# Editing an antibody Fv against mite cytochrome b-c1 complex subunit 7

The surface this Fv covers on cytochrome b-c1 complex subunit 7 from Tetranychidae is a patch of aromatic and aliphatic side chains on helices and loops, bordered by a glutamate-rich stretch. Every complex below is a model, and every binding outcome is a prediction drawn from those models.

Target: MRLFRTLLYKVTAEDTSKATLGRLMFKLNEYCKFGLYHDDVYPDEEHEAVTREAVRRLPSEIYHARNFRHIQAMQLDIQKEYLPENQWTSYEDDLKNGRYLQPYIKEVTAELKEREDWEKNHMK

Starting Fv: VH: EVQLVESGGGLVQPGGSLRLSCAASGFTFLFRSMTWVRQAPGKGLEWVSYIRNFIAGTYYADSVKGRFTISRDNSKNTLYLQMNSLRAEDTAVYYCARSRAWSPSSRPSVWGQGTLVTVSS VL: DIQMTQSPSSLSASVGDRVTITCQASQDIGGSLNWYQQKPGKAPKLLIYDADTLRTGVPSRFSGSGSGTDFTFTISSLQPEDIATYYCQQSGIFDWTFGQGTKVEIK

Structure prediction before any mutation:
Amino acid sequence: MRLFRTLLYKVTAEDTSKATLGRLMFKLNEYCKFGLYHDDVYPDEEHEAVTREAVRRLPSEIYHARNFRHIQAMQLDIQKEYLPENQWTSYEDDLKNGRYLQPYIKEVTAELKEREDWEKNHMK
Amino acid sequence: EVQLVESGGGLVQPGGSLRLSCAASGFTFLFRSMTWVRQAPGKGLEWVSYIRNFIAGTYYADSVKGRFTISRDNSKNTLYLQMNSLRAEDTAVYYCARSRAWSPSSRPSVWGQGTLVTVSS
Amino acid sequence: DIQMTQSPSSLSASVGDRVTITCQASQDIGGSLNWYQQKPGKAPKLLIYDADTLRTGVPSRFSGSGSGTDFTFTISSLQPEDIATYYCQQSGIFDWTFGQGTKVEIK
């Protein structure tokens, strides 16, 4: 993907540039075309155990909705199709609702760090 | 608990073909880009091929382009490398590796144990 | 095509020594540089990603720094289990090239 870096465009003031880049990055990632949220795909890089525990802690409604979105994405992959455009996740919806795992990831991460700190201080 | 297990390596004659498989478990395979990297005996690491999650984006090193085909079956959590027109210089341990979730670039983070391919008369 | 050049090609050091490996990219790659450890007969292991981010579970004696074209990998106090070949790899521009490797041995 040699063109990824060249698609970045420096527009104007920092705040405007940041919002424009965020929207561009959202479109480039394409997960919206499968009806997915950010945290369906990128909940936490390289921390599978943390992500699994965070998902386990989700409220029932959020958990089942997440599972539906994953199943739909798998079906779309088999069909090699996107959703109809009117069903794509909007950037605004993803910003508002797409980070649903982050509070739980933060909670689990803090608990693991506290356990590690305790073990270092009380080993032996 | 994240595991990648390569298979399908072996001895093959020049001009022959071989298909490598990589079985994945312990993560959501559908959301991960996948990579093949090889290492000739006593040599360094060489990127071979890359496949994106979902959308069929495939990328090849110039040394294998036209001869190797990367593919995936997301229903079986399996990555493949079809190797045709094999040459002696393709002799290497072939690793499959998992890249970042939904990334246009290859950053191998979790690696399999490798499978040896020997191309010799 | 980006060439990644590591220095030195090999080194010997004593247990407890500070070890430094450098990696130069032929073009600006921002912070998109990763460091791998490969022990003999084993698969490579990702230690550091995005130039300076230590992967979870990797000992704190490992560190990385740099941006643009010049990157540094450091082992603050070399341990016997750190005998390995270390590779840098850029992930910013296709073809995601590896450096040639640096072999680290205990004296």

Numbering is sequential along each chain. Antibody residues are marked VH or VL, and unmarked residues belong to the target. Each mutant is built on, and compared with, the best design so far: the working design.

## 1. VH Arg32Lys and VH Ser103Tyr

VH Arg32 in CDR-H1 forms a salt bridge with target Glu48, while VH Ser103 in CDR-H3 has no steady contact. The mutant is predicted to bind better and becomes the working design.

The pose shifts: VH Lys32 only grazes Glu45, and VH Tyr103 rests against Leu28. VH Asn53 gains a hydrogen bond to Tyr42, VH Phe54 reaches Val41, and VH Asn74 nestles against Asp77. The added packing may outweigh the lost bridge, though neither edit can be credited alone.

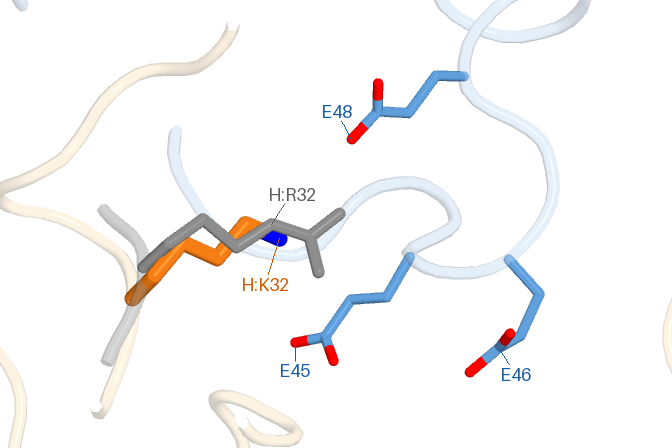
VH Arg32Lys near target Glu45, Glu46 and Glu48, with the old side chain gray, the new one orange and target residues blue. Here and below, any dashes link polar atoms that lie close in one sampled model; only those that persist from model to model count as bonds in the text.

## 2. VH Tyr59Ala and VH Arg107Lys

VH Tyr59 in CDR-H2 brushes target Arg5, and VH Arg107 in CDR-H3 pairs with Glu46. Predicted affinity decreases sharply, so both edits are dropped.

No reliable pose emerges. Lysine keeps the charge but may not reproduce arginine's reach and hydrogen bonding; losing the tyrosine ring could also be responsible.

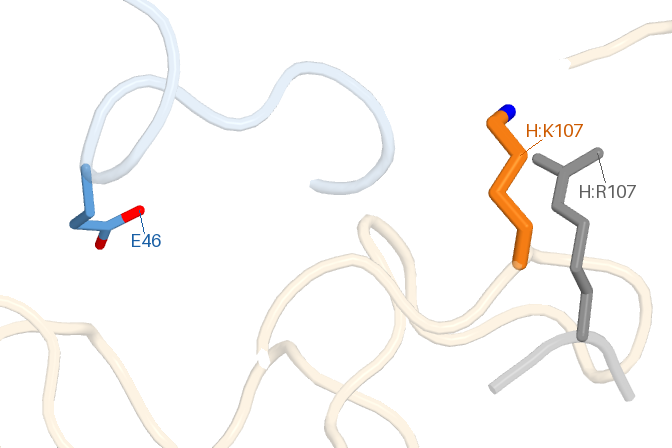
VH Arg107Lys beside target Glu46.

## 3. VH Phe31Trp and VH Ile55Gly

VH Phe31 in CDR-H1 sits against target Leu36, Val41 and His70. VH Ile55 in CDR-H2 touches Phe34, Lys80 and Tyr82. This pair ranks far lower and is discarded.

The model cannot place the Fv with confidence. Tryptophan may crowd its site, while glycine removes a hydrophobic side chain and may loosen the loop.

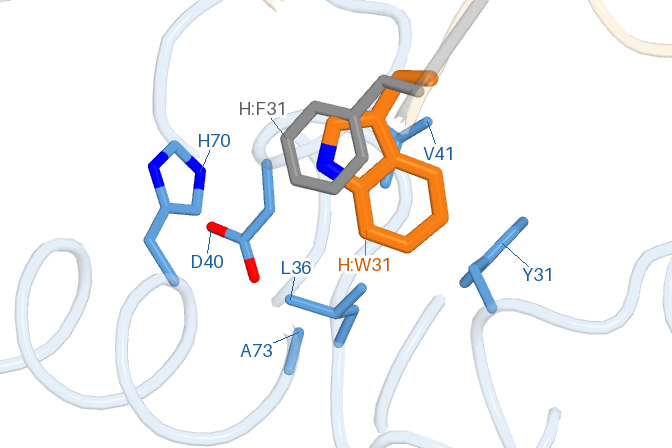
VH Phe31Trp laid onto the earlier design's pose, among target Leu36, Val41 and His70.

## 4. VH Trp102Tyr

VH Trp102 in CDR-H3 lies against target Met25, Asn29 and Tyr42. Predicted affinity increases, and the edit joins the working design.

Tyrosine keeps the same partners, while VH Ile55 loses touch with Phe34. A smaller, more polar ring may suit this partly polar site, but the contacts do not explain the gain.

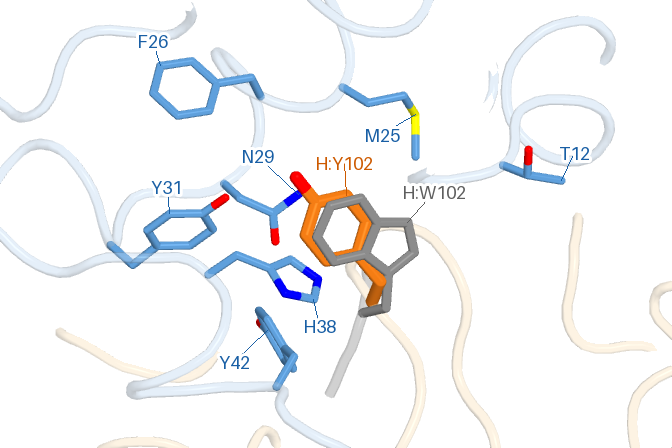
VH Trp102Tyr with target Met25, Asn29, His38 and Tyr42.

## 5. VH Phe31Tyr and VH Arg52Phe

VH Phe31 contacts target Leu36, Val41 and His70, and VH Arg52 in CDR-H2 hydrogen-bonds to the Leu28 backbone. The combination is expected to hurt badly and is not kept.

In a shifted pose, VH Tyr31 retains Val41 and hydrogen-bonds to His70 but loses Leu36. VH Phe52, whose side chain cannot donate a hydrogen bond, finds no stable partner. Either loss could matter.

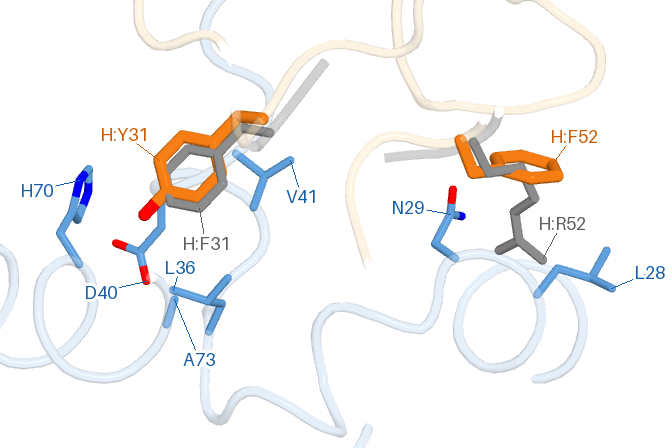
VH Phe31Tyr and VH Arg52Phe near target Leu28, Leu36, Val41 and His70.

## 6. VH Phe31His and VH Arg100Tyr

VH Phe31 fills the site between target Leu36, Val41 and His70, whereas VH Arg100 in CDR-H3 only skims Glu45. The mutant underperforms heavily in silico, leaving the working design unchanged.

Its pose is uncertain. Histidine is probably a poor match for leucine and valine, and the other edit removes a positive charge near the acidic stretch.

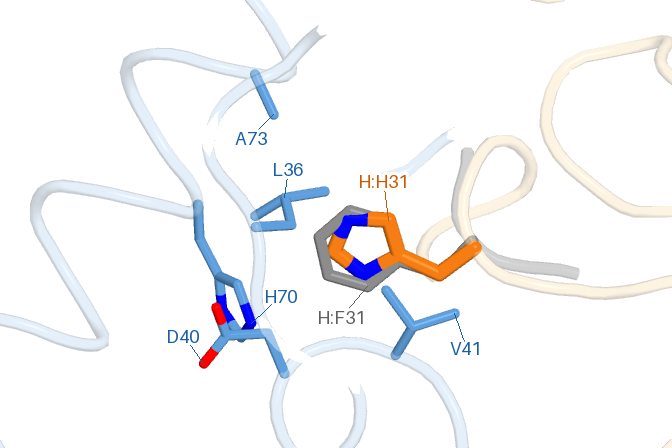
VH Phe31His with target Leu36, Val41 and His70.

## 7. VH Phe54Trp and VL Arg55Lys

VH Phe54 in CDR-H2 nests among target Tyr31, Phe34, Leu36 and Val41. VL Arg55 in CDR-L2 forms a salt bridge with Glu46. The mutant is predicted to bind much worse and is set aside.

There is no dependable complex to inspect. Tryptophan may overfill the hydrophobic cluster, or lysine may pair less well with Glu46.

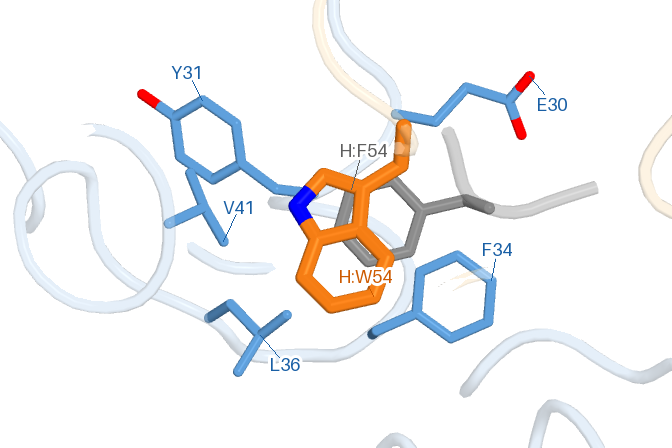
VH Phe54Trp among target Tyr31, Phe34, Leu36 and Val41.

## 8. VH Arg52Tyr and VL Ile29Val

VH Arg52 hydrogen-bonds to the backbone of target Leu28, while VL Ile29 in CDR-L1 has no lasting contact. Predicted affinity decreases steeply, and neither edit stays.

VH Tyr52 engages nothing steadily, VL Val29 just brushes Tyr9, and VH Tyr102 loses Met25. VH Ile55 picks up Phe34 and Glu81, and VH Arg100 bridges to Asp44, evidently without compensating. As in mutant 5, the lost backbone hydrogen bond is a plausible cause.

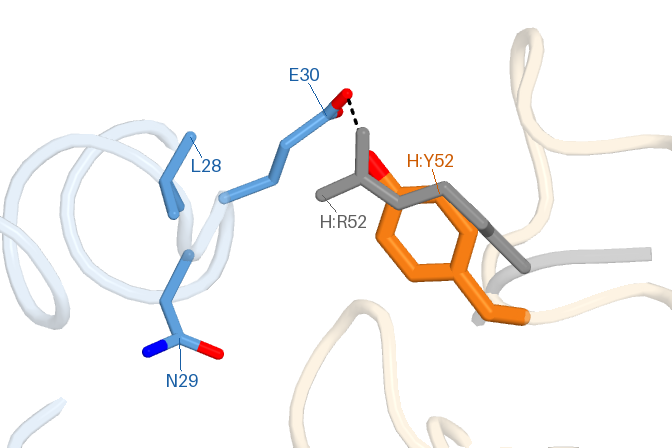
VH Arg52Tyr beside target Leu28, Asn29 and Glu30.

## 9. VH Arg98Asn and VH Ala101His

In CDR-H3, VH Arg98 pairs with target Glu48, and VH Ala101 lightly touches Tyr42 and Glu45. The mutant ranks much lower and goes no further.

The pose moves. VH His101 meets Asn29, Val41 and Tyr42, but VH Asn98 has no partner. VH Arg107 also loses its bridge to Glu46, and VH Tyr102 leaves Asn29. The extra bulk may displace the loop just as a charged anchor disappears.

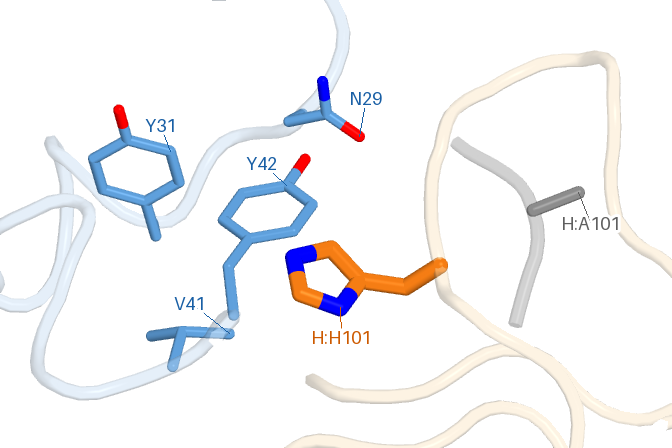
VH Ala101His with target Asn29, Val41 and Tyr42, the old binder laid onto the new pose.

## 10. VH Ile55Arg and VL Ser32Tyr

VH Ile55 leans on target Lys80 and Tyr82, while VL Ser32 in CDR-L1 makes no steady contact. The mutant outperforms the working design in silico and replaces it.

VH Arg55 keeps both partners, adding a salt bridge to Asp77 and a hydrogen bond to the Glu81 backbone. Arginine can pack with its aliphatic stem while its tip reaches polar groups. VL Tyr32 stays unengaged, so the VH edit is the likelier contributor, though it is not tested alone.

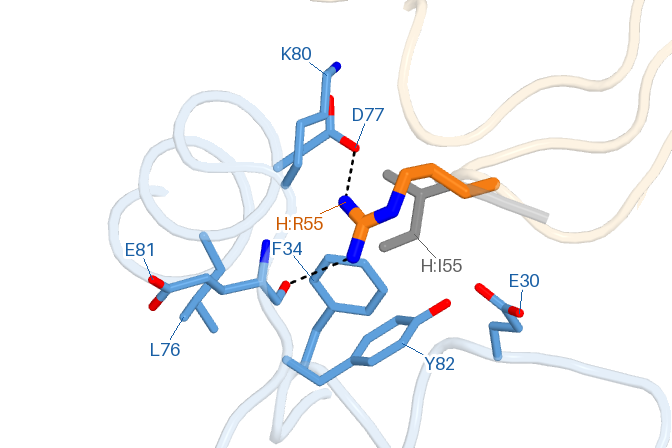
VH Ile55Arg with target Asp77, Lys80, Glu81 and Tyr82.

## 11. VL Tyr49Gln

The framework residue VL Tyr49 lies against target Glu46. Predicted affinity is about the same, and the working design keeps tyrosine.

VL Gln49 has no steady contact. The VH Arg107 bridge to Glu46 and the VL Thr56 hydrogen bond to His47 vanish, while VH Arg52 gains a hydrogen bond to Asn29. This edge of the interface seems to tolerate some rearrangement.

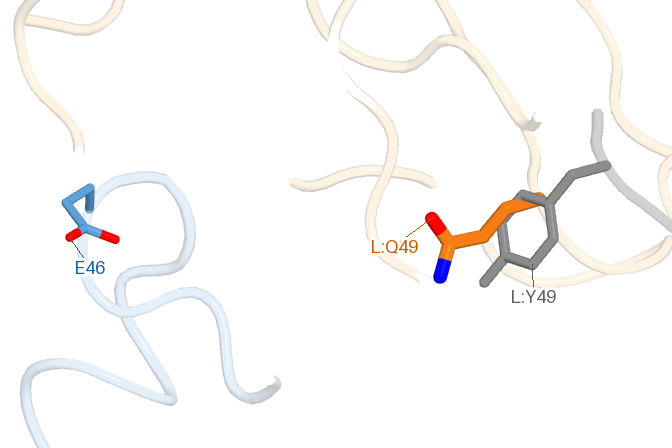
VL Tyr49Gln beside target Glu46.

## 12. VH Phe31Asn and VH Phe54His

Both phenylalanines touch target Leu36 and Val41, with VH Phe31 also reaching His70 and VH Phe54 reaching Tyr31 and Phe34. The mutant is predicted to bind far worse and is abandoned.

No convincing binding mode is found. Smaller, polar side chains probably cover this hydrophobic patch poorly.

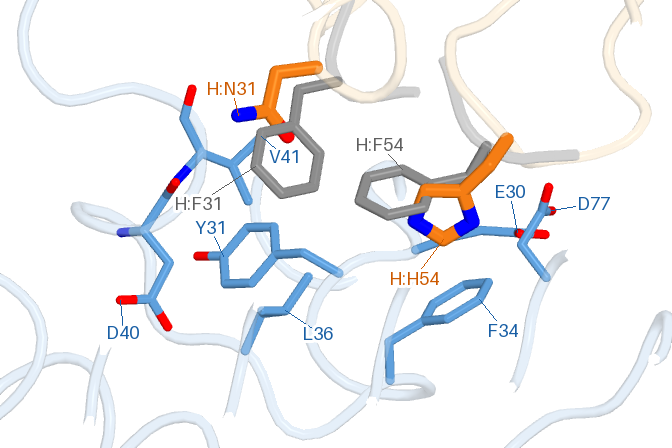
VH Phe54His and VH Phe31Asn laid onto the earlier design's pose, near target Tyr31, Phe34, Leu36 and Val41.

## 13. VH Thr28Ile

VH Thr28 in CDR-H1 makes glancing contact with target Met74. The mutant ranks about level, so threonine stays.

Isoleucine only grazes His70 and Met74, probably burying too little surface to matter. Elsewhere, VH Lys32 gains a salt bridge to Glu45 as VH Tyr102 loses its backbone hydrogen bond to that residue.

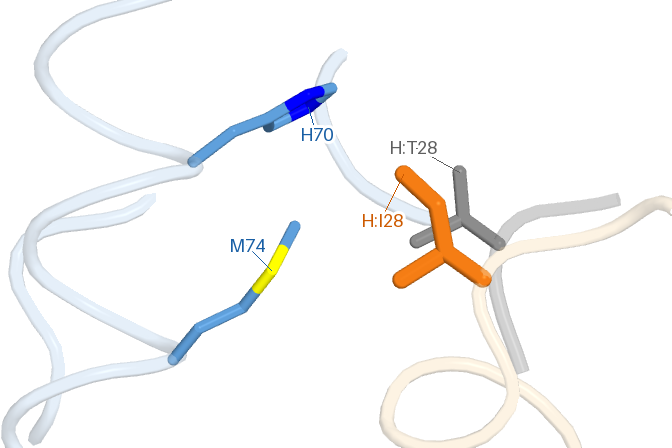
VH Thr28Ile near target His70 and Met74.

## 14. VH Tyr102Val and VH Pro104Tyr

VH Tyr102 contacts target Met25, Asn29, His38 and Tyr42, and its backbone hydrogen-bonds to Asn29 and Glu45. Nearby VH Pro104 has no steady partner. The pair is expected to hurt and is not carried forward.

The Fv repositions, with VH Val102 retaining only Tyr42 and VH Tyr104 meeting Arg5 and Leu28. CDR-H1 gains contacts with Glu46, but VH Arg98 loses Glu48. Valine likely cannot span the site as a ring does, and removing proline may reshape the loop.

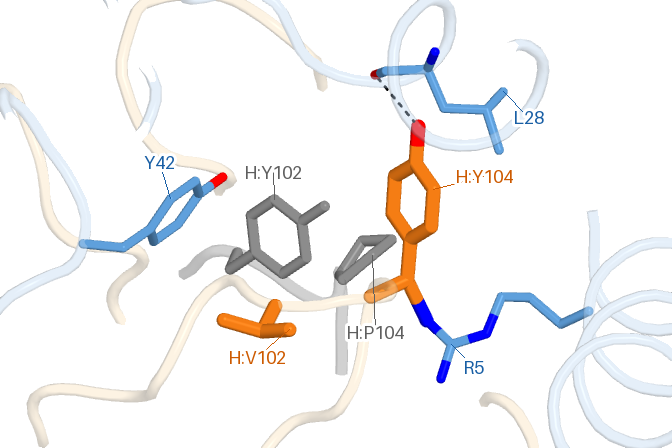
VH Tyr102Val and VH Pro104Tyr with target Arg5, Leu28 and Tyr42, the old binder laid onto the new pose.

## 15. VH Phe54Leu and VL Tyr49Arg

VH Phe54 touches target Tyr31, Phe34, Leu36 and Val41, and VL Tyr49 rests against Glu46. Predicted affinity decreases, so the working design stands.

VH Leu54 holds Tyr31 and Phe34 but loses Leu36 and Val41. VL Arg49 only brushes Glu46 despite its complementary charge. Since VL Tyr49Gln is roughly neutral, the underfilled hydrophobic site is the likelier cause.

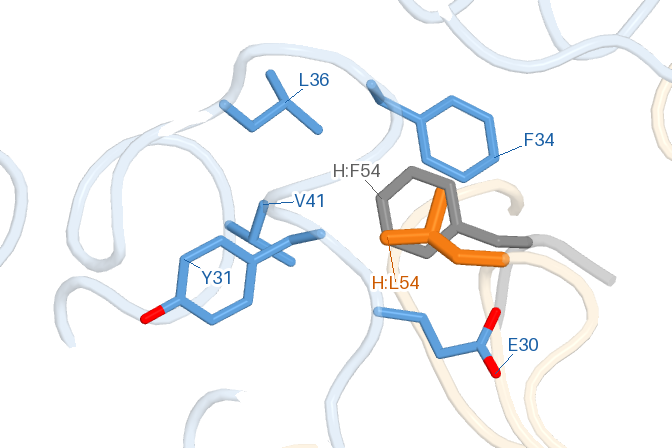
VH Phe54Leu among target Tyr31, Phe34, Leu36 and Val41.

## What this target wants

The best design overall is mutant 10, carrying VH Arg32Lys, Ile55Arg, Trp102Tyr and Ser103Tyr plus VL Ser32Tyr. It ranks far higher than the starting Fv, and its modeled interface is confident.

Final Fv: VH: EVQLVESGGGLVQPGGSLRLSCAASGFTFLFKSMTWVRQAPGKGLEWVSYIRNFRAGTYYADSVKGRFTISRDNSKNTLYLQMNSLRAEDTAVYYCARSRAYYPSSRPSVWGQGTLVTVSS VL: DIQMTQSPSSLSASVGDRVTITCQASQDIGGYLNWYQQKPGKAPKLLIYDADTLRTGVPSRFSGSGSGTDFTFTISSLQPEDIATYYCQQSGIFDWTFGQGTKVEIK

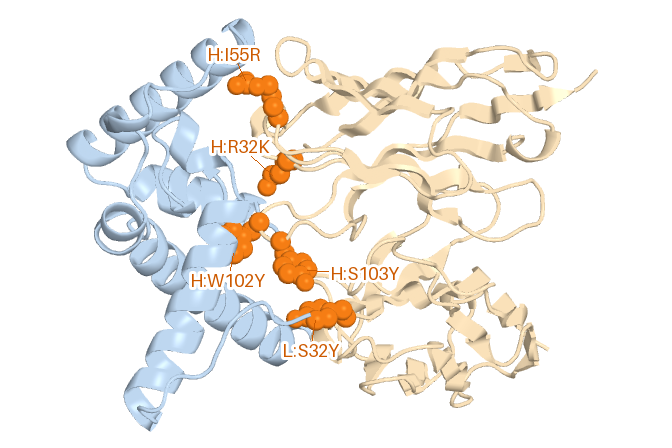
The final complex, target pale blue and Fv pale orange, with side chains that differ from the start as orange spheres.

The predictions favor phenylalanine at VH 31 and VH 54, covering the hydrophobic patch around target Leu36 and Val41. At VH 102 they prefer tyrosine to tryptophan against Met25, Asn29 and Tyr42, with VH Tyr103 also ending up against Met25.

Around this core, they favor arginines that reach an acid or the backbone: VH Arg55 to Asp77, VH Arg98 to Glu48, VH Arg107 and VL Arg55 to Glu46, and VH Arg52 to the Leu28 backbone. VH 28 and VL 49 appear more forgiving.

Most of these preferences rest on paired edits, so blame for any single position is tentative. With that caveat, the predictions argue against resizing either phenylalanine or making it polar, putting an aromatic at VH 52, shrinking VH 102 to valine, and replacing the anchoring arginines, even with lysine.